# A minibinder against NADH-quinone oxidoreductase subunit C

The surface covered by the binder ran from a patch of largely nonpolar strands to a helix bearing an exposed tryptophan, with charged residues around the edges. It belonged to NADH-quinone oxidoreductase subunit C from an unclassified Candidatus Eisenbacteria organism.

Target sequence: MAEAPPAGLAPVRIEEKLHRRFPDVPFLRQEGEAVRDHTLFVPDDRLGDACTFLRDDPELAFTMLVSVAGVDYLPRDPRFEVVYHLLSIPHHARVVLKVQLGDERPRVPSVTGVWPTADWLEREQYDFYGIVFTGHPDLTRILLPETWAGWPLRKDAPLGYQEVAFTHNTPDRMKPDPDLKKLAPKKVQYRAH

Starting binder, 63 residues: MDEKEFREIYIKRLEVDEEFIDLVDELFDDRGKSEEEVEELINLFNEASELADKLIEYKKKKR

Predicted complex (target, then binder):
Amino acid sequence: MAEAPPAGLAPVRIEEKLHRRFPDVPFLRQEGEAVRDHTLFVPDDRLGDACTFLRDDPELAFTMLVSVAGVDYLPRDPRFEVVYHLLSIPHHARVVLKVQLGDERPRVPSVTGVWPTADWLEREQYDFYGIVFTGHPDLTRILLPETWAGWPLRKDAPLGYQEVAFTHNTPDRMKPDPDLKKLAPKKVQYRAH
Amino acid sequence: MDEKEFREIYIKRLEVDEEFIDLVDELFDDRGKSEEEVEELINLFNEASELADKLIEYKKKKR
Repeated sequence: MAEAPPAGLAPVRIEEKLHRRFPDVPFLRQEGEAVRDHTLFVPDDRLGDACTFLRDDPELAFTMLVSVAGVDYLPRDPRFEVVYHLLSIPHHARVVLKVQLGDERPRVPSVTGVWPTADWLEREQYDFYGIVFTGHPDLTRILLPETWAGWPLRKDAPLGYQEVAFTHNTPDRMKPDPDLKKLAPKKVQYRAH
Repeated sequence: MDEKEFREIYIKRLEVDEEFIDLVDELFDDRGKSEEEVEELINLFNEASELADKLIEYKKKKR
């Protein structure tokens, strides 16, 4: 019985605890044949409280933030999404949270107050997409110069914009890597296409 | 740290982060969770976090 894994915390248990604690929040589960991860939609204005509860409840204990990734779904409305991949090592569970954001002012509360590792992760998504993480302690560009105009990973960025941005941000003395796309952060796989 | 070193640390962080995420997927999708594998996961998470902290501190000093 080498395959008998420890029983992980079931998705239905996570949803029951969230619903009991936040009875006014729908936490809609993403459904579909392509959705392989337990994925919940969270309203932007409830994200902080939901994350704190997921971290602090001893039967949940989602103390590890694996990644924060922005997604541009142009021409979809809502256009932007931020994807959070959370891990509970004691309970052998993972959950993906998604926050949908509109086009004009994509803003979402920072989760740096919940997981300190969000500091860098949120700055990367700000730098790439212009998604504002409100309450972040120092939300400034990390890869591009502060004077840079625009957001290189948006789908409506000018042709070749991403290649120019990486070349422009590279110190003169570094050898060019012919595959500059390797330098882009790996995104959490978002399987609900 | 100079701009060249910053770039090298950033690339290293991307590599560690990729290895970390791959291990998360392996352990939580493929059910191979030994104590040694969990310890490796935590070590990768900490290494990625330490590299990120260096990048953050460098950018604070440059301002």

The binder's two helices placed Phe20, Val24, Phe28 and Phe45 over the patch formed by target Met64, Val66 and Leu87, while binder Tyr10, Ala52, Leu55 and Ile56 gathered around target Trp120. All structures and outcomes here were computed, not measured in an assay. Each candidate was made from, and compared with, the best design so far, called the current lead.

## Asp22Leu

The Asp22Leu candidate was predicted to bind about as well as the starting design, which remained the current lead. Neither side chain engaged the target consistently, although the binder shifted and its Val24 left target Val66.

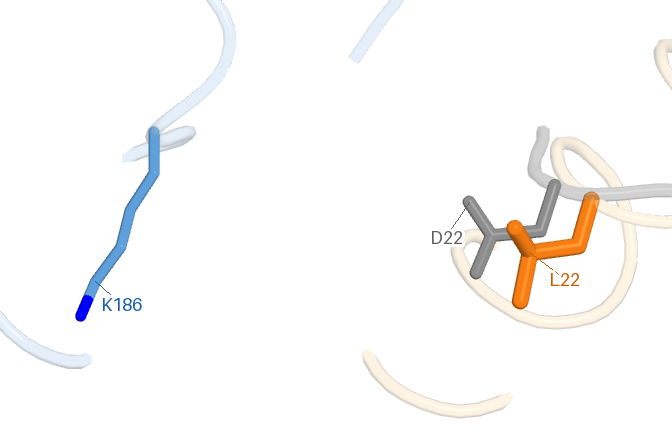
Asp22Leu is shown with the old side chain in gray, the new in orange and target Lys186 in blue. Here and below, any dashes link polar atoms that lie close in one sampled model; only those that persist from model to model count as bonds in the text.

## Val24Gln + Phe45Trp

With Val24Gln + Phe45Trp, predicted binding was greatly diminished. Valine had rested on target Val66 and Leu87, whereas glutamine lay against target Arg94. Tryptophan kept target Met64 and Thr117 as partners, but the binder moved and its Arg63 lost a salt bridge to target Asp138. Added polarity, added bulk or both may have disturbed the fit.

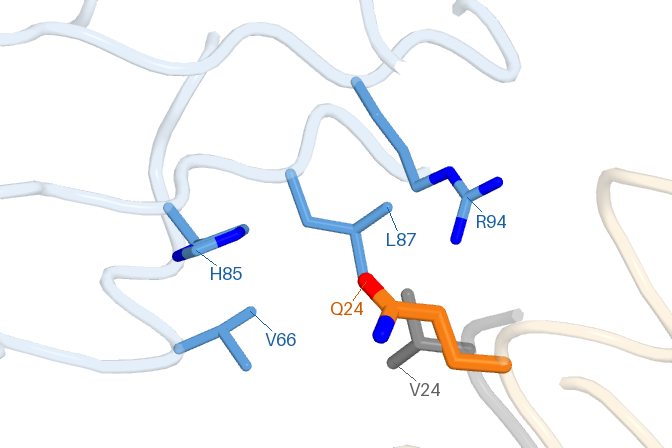
Val24Gln is shown with target Val66, His85, Leu87 and Arg94.

## Leu14Arg + Ser49Asn

The computed verdict on Leu14Arg + Ser49Asn was an improved binder, which became the current lead. In the first helix, arginine exchanged leucine's nonpolar contact with target Leu183 for hydrogen bonds to the backbone of target Lys182 and Ala184. In the second, asparagine lay against and hydrogen-bonded to target Thr117, which serine had only grazed.

The binder also shifted, and its Arg7 paired with target Asp177. Longer polar side chains plausibly brought new partners within reach, but neither mutation could be credited alone.

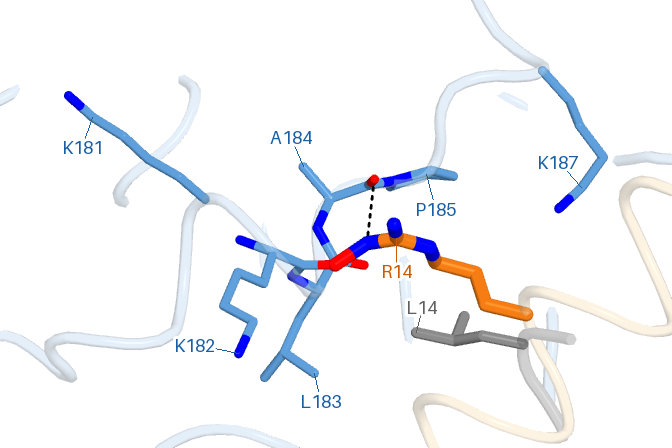
Leu14Arg is shown with target residues including Lys182, Leu183 and Ala184.

## Arg13Tyr

The Arg13Tyr candidate was expected to bind about as well as the current lead and was not kept. Tyrosine stayed against target Trp120 and added hydrogen bonds to it and target Lys187, perhaps offset by the lost pairing of binder Arg7 with target Asp177.

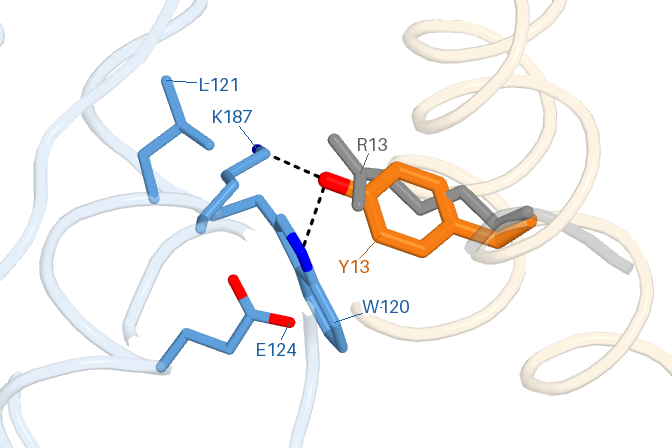
Arg13Tyr is shown with target Trp120, Leu121, Glu124 and Lys187.

## Phe45Tyr + Leu55Asp

Phe45Tyr + Leu55Asp sharply diminished predicted binding. In the current lead, Phe45 covered target Met64 and Thr117, and Leu55 touched target Trp120. The candidate could not be placed reliably, so its contacts were unknown. Burying a hydroxyl or a charge at these sites may have been costly.

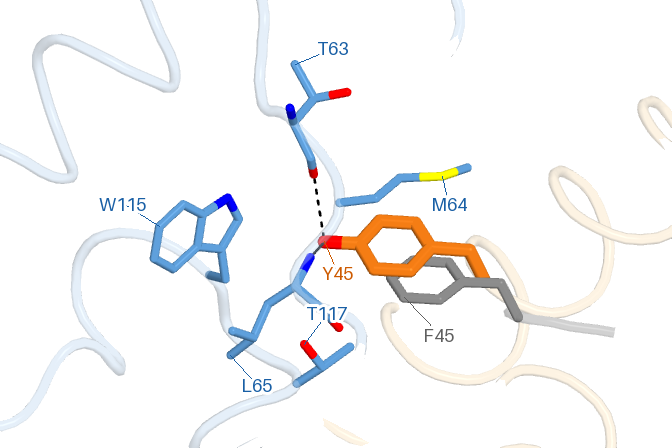
Phe45Tyr is shown with target residues including Met64, Trp115 and Thr117.

## Arg7Phe + Phe28Val

Arg7Phe + Phe28Val was modelled as an equivalent binder and set aside. Position 7 traded salt bridges with target Asp177 and Asp179 for nonpolar contact with Leu183. Val28 retained target Arg94 but lost Leu87, Ile89 and His92. Binder Leu27 and Leu41 now reached target Leu87, possibly compensating for the missing ring.

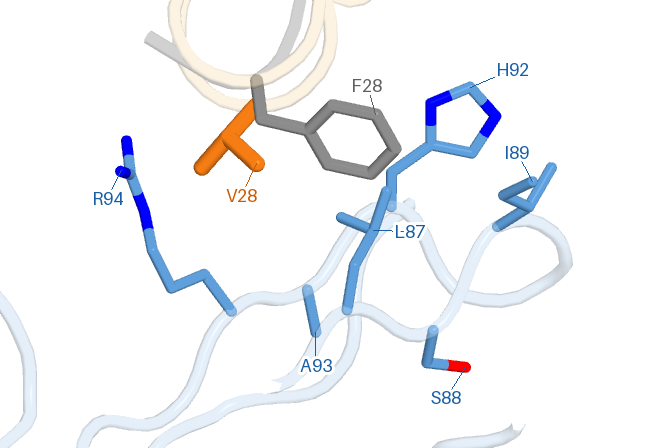
Phe28Val is shown with target residues including Leu87, Ile89, His92 and Arg94.

## Phe20Met + Asn49Tyr

The Phe20Met + Asn49Tyr candidate was predicted to bind far less avidly than the current lead. Methionine kept target Val66 but lost Met64, while tyrosine leaned on target Pro116 and Thr117 without asparagine's hydrogen bond. Either thinner nonpolar coverage or the missing bond could have contributed.

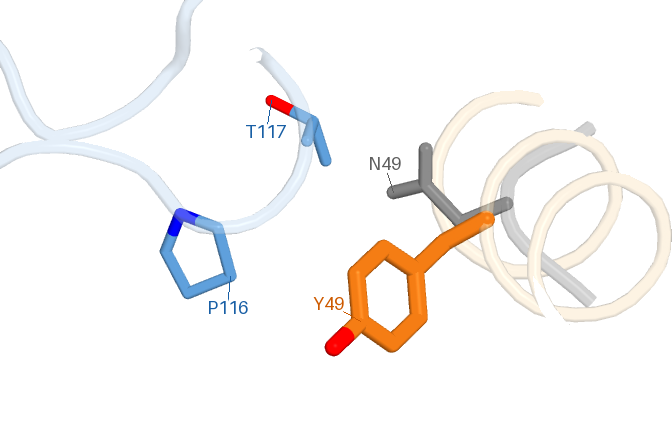
Asn49Tyr is shown with target Pro116 and Thr117.

## Tyr10Phe + Asp29Ala

With Tyr10Phe + Asp29Ala, predicted binding was preserved, and the current lead stood. The ring still met target Trp120, Leu143 and Leu183, though its hydrogen bonds to target Glu124 and the Leu183 backbone were gone. Alanine removed both a salt bridge to target Arg94 and a like-charge approach to target Asp37, changes that may have cancelled.

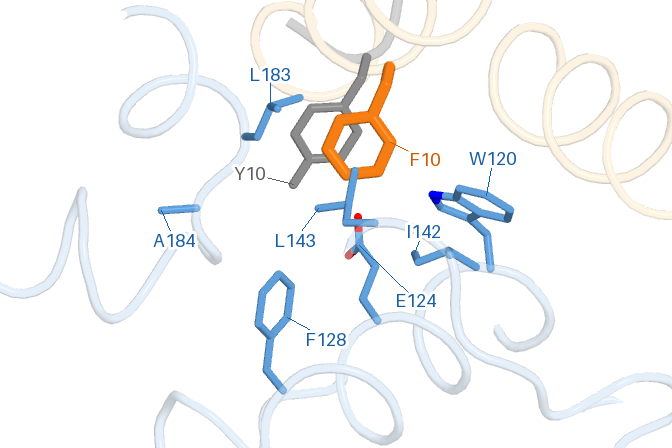
Tyr10Phe is shown with target residues including Trp120, Glu124, Leu143 and Leu183.

## Arg13Leu + Ile21Leu

The prediction for Arg13Leu + Ile21Leu was an equivalent binder, and neither mutation was retained. Leu13 touched target Trp120 as arginine had, suggesting that a hydrocarbon surface sufficed there. Position 21 remained at the fringe of target Val66.

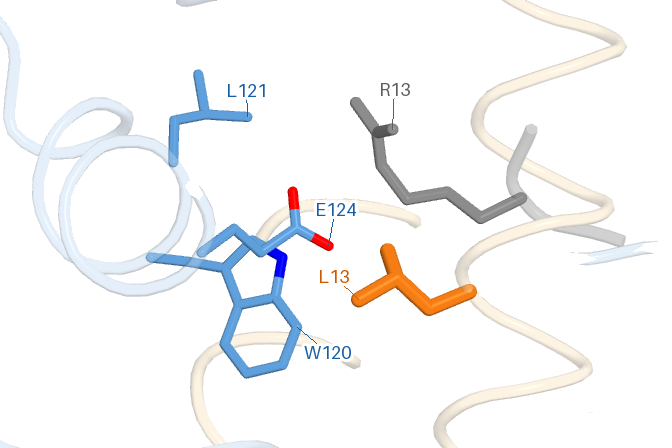
Arg13Leu is shown with target Trp120, Leu121 and Glu124.

## Phe6Tyr + Phe45Ile

The Phe6Tyr + Phe45Ile candidate was expected to bind much more weakly than the current lead. Phe6 had rested on target Ile142; tyrosine hydrogen-bonded to that residue's backbone and touched target Trp120. Ile45 kept target Met64 but lost Thr117. Every replacement of Phe45 had accompanied a large decline, suggesting a closely fitted site, although none was tested alone.

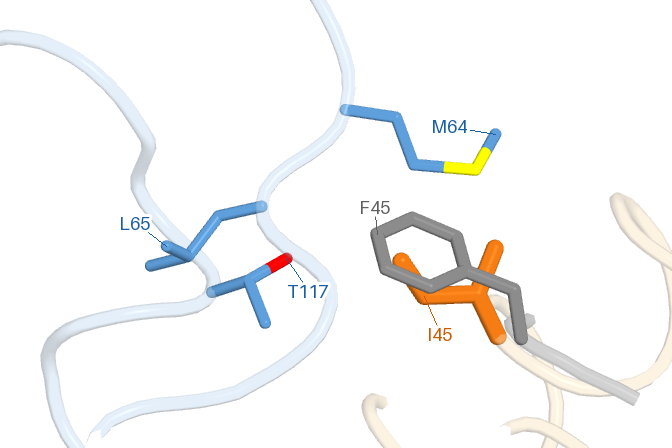
Phe45Ile is shown with target Met64, Leu65 and Thr117.

## Asp29Ser + Ile42Val

Asp29Ser + Ile42Val preserved computed binding without displacing the current lead. Serine only brushed target His92, giving up both the attraction to target Arg94 and the likely repulsion from Asp37. The shorter Val42 drew back from target Ile89 at little apparent cost.

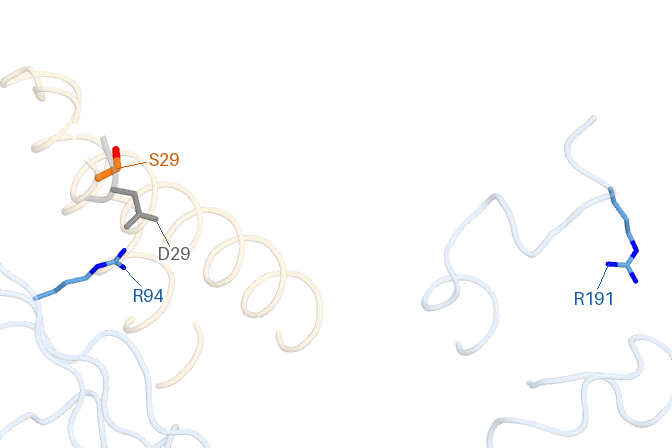
Asp29Ser is shown with target Arg94 and Arg191.

## Asn49Thr

Asn49Thr was modelled as an impaired binder. Threonine scarcely reached target Thr117, losing asparagine's hydrogen bond and close fit. Polarity alone seemed insufficient, probably because the short, branched side chain lacked the amide's reach. A new salt bridge from binder Arg13 to target Glu124 did not make up the difference.

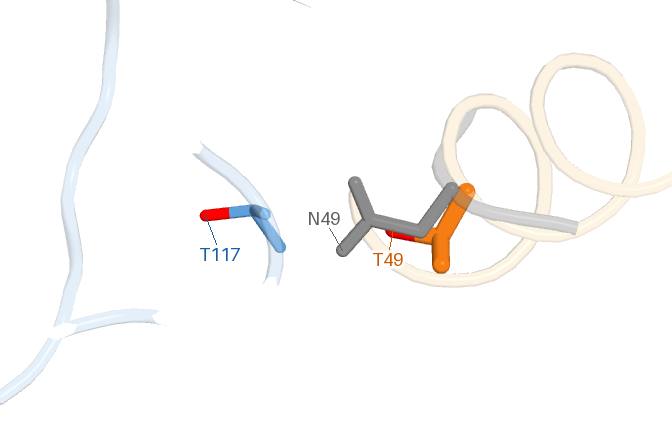
Asn49Thr is shown with target Thr117.

## Lys33Phe

The Lys33Phe candidate was predicted to bind about as avidly as the current lead and was not adopted. In the loop between the binder's helices, a hydrogen bond to target His92 gave way to ring contact with the same residue, apparently an even exchange.

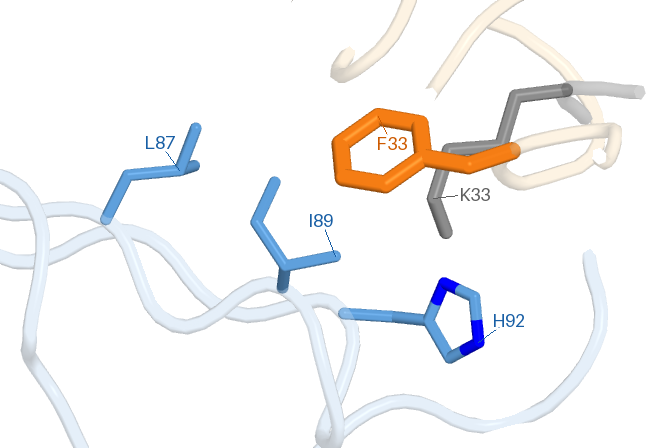
Lys33Phe is shown with target Leu87, Ile89 and His92.

## Asp17Arg

With Asp17Arg, predicted binding was enhanced, and this candidate became the current lead. Aspartate had lacked a lasting partner, whereas arginine reached from the first helix to hydrogen-bond with the backbone of target Val66. A long hydrogen-bond donor plausibly suited this strand.

Elsewhere, binder Phe6, Arg7 and Ile11 gained contacts with target Trp120, Leu183 and Lys182, respectively, while binder Lys33 lost its hydrogen bond to target His92. The benefit may therefore have been partly indirect.

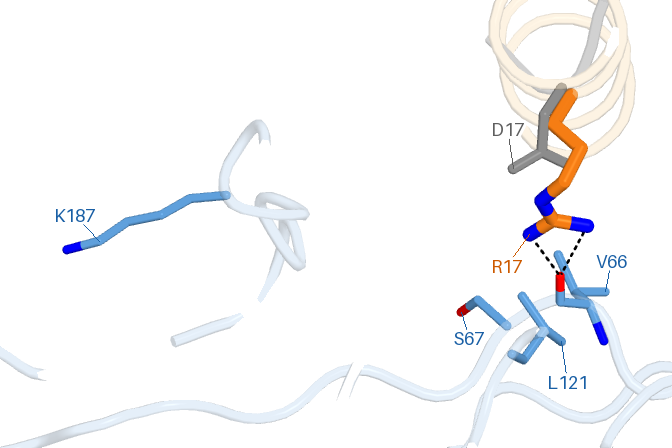
Asp17Arg is shown with target Val66, Ser67, Leu121 and Lys187.

## Arg17His + Phe28Val

The computed verdict on Arg17His + Phe28Val was an impaired binder. Histidine kept the backbone bond to target Val66, but valine left target Leu87, Ile89 and His92 for Arg94. The binder shifted, and although its Leu41 reached the strand patch, its Phe6 and Ile11 lost their contacts. Since Phe28Val had been tolerated alongside Arg7Phe, its effect may have depended on context, or histidine may have carried the cost.

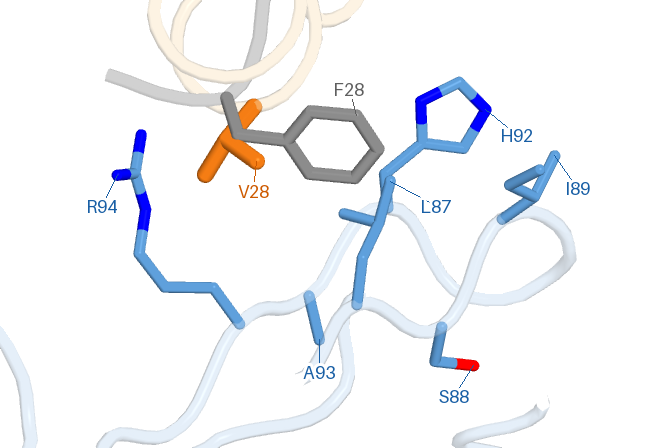
Phe28Val is shown with target residues including Leu87, Ile89, His92 and Arg94.

## Lys33Phe in the Arg17 background

In this background, Lys33Phe was expected to bind about as well as the current lead and was again left out. Lysine and phenylalanine both rested against target His92. Nearby, binder Val38 gained contact with target Ile89 as binder Phe28 lost it.

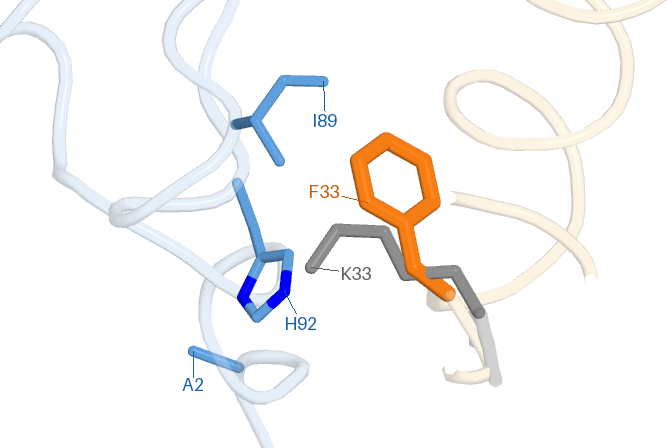
Lys33Phe is shown with target Ala2, Ile89 and His92.

## Lys62Arg

Lys62Arg preserved modelled binding, leaving the current lead in place. The mutation conserved the charge at the end of the second helix, where neither residue held a steady contact with the target.

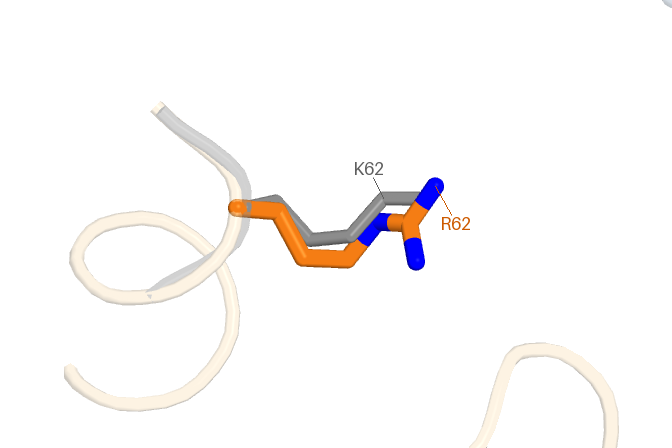
Lys62Arg is shown with no target residue near enough to draw.

## Arg13Tyr + Asn49Thr

Arg13Tyr + Asn49Thr was predicted to be an impaired binder. Tyrosine stayed on target Trp120 but lacked arginine's salt bridge to target Glu124, and threonine again lost the hydrogen bond to target Thr117. The earlier single mutations pointed to position 49 as the likelier cause.

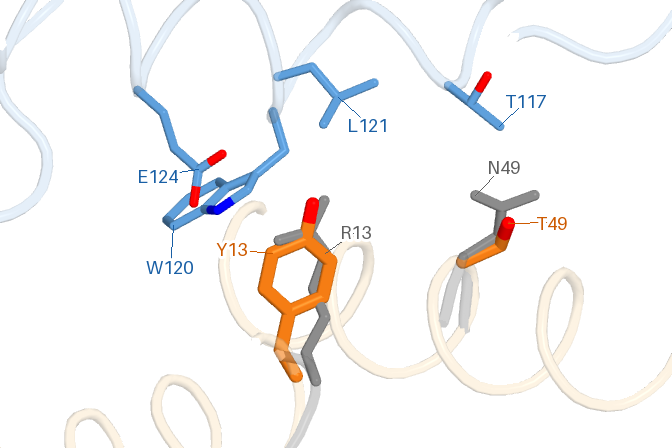
Arg13Tyr + Asn49Thr is shown with target Thr117, Trp120, Leu121 and Glu124.

## Leu14Arg + Asp17Arg + Ser49Asn

The best design overall carried Leu14Arg + Asp17Arg + Ser49Asn. It was predicted to bind far better than the starting design, with a confidently modelled interface.

Final sequence: MDEKEFREIYIKRREVREEFIDLVDELFDDRGKSEEEVEELINLFNEANELADKLIEYKKKKR

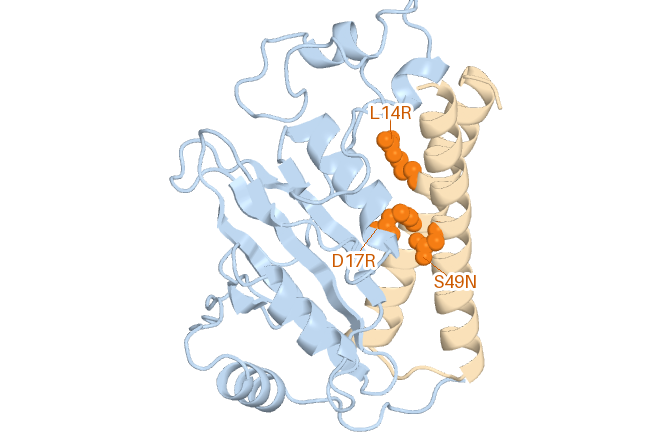
The final complex is shown with the target in pale blue, the binder in pale orange and the mutated side chains as orange spheres.

## What the predictions favored

The predictions favored a nonpolar core bordered by polar side chains with enough reach to form hydrogen bonds. The clearest evidence supported binder Arg17 at the backbone of target Val66 and binder Asn49 at target Thr117. Binder Arg14, bonded to the backbone of target Lys182 and Ala184, was supported only as part of a pair.

In the core, the favored designs kept binder Phe20, Val24 and Phe45 over the strand patch and Leu55 against target Trp120, though all that evidence came from paired mutations. Phenylalanine was the safer choice at binder position 28, and either tyrosine or phenylalanine served at 10. Binder positions 13, 22, 29, 33 and 62 accepted changes without predicted gain. The changes to avoid were threonine at 49 and, less certainly, tyrosine there, replacement of the rings at 20 and 45, and polar or charged residues at 24 and 55.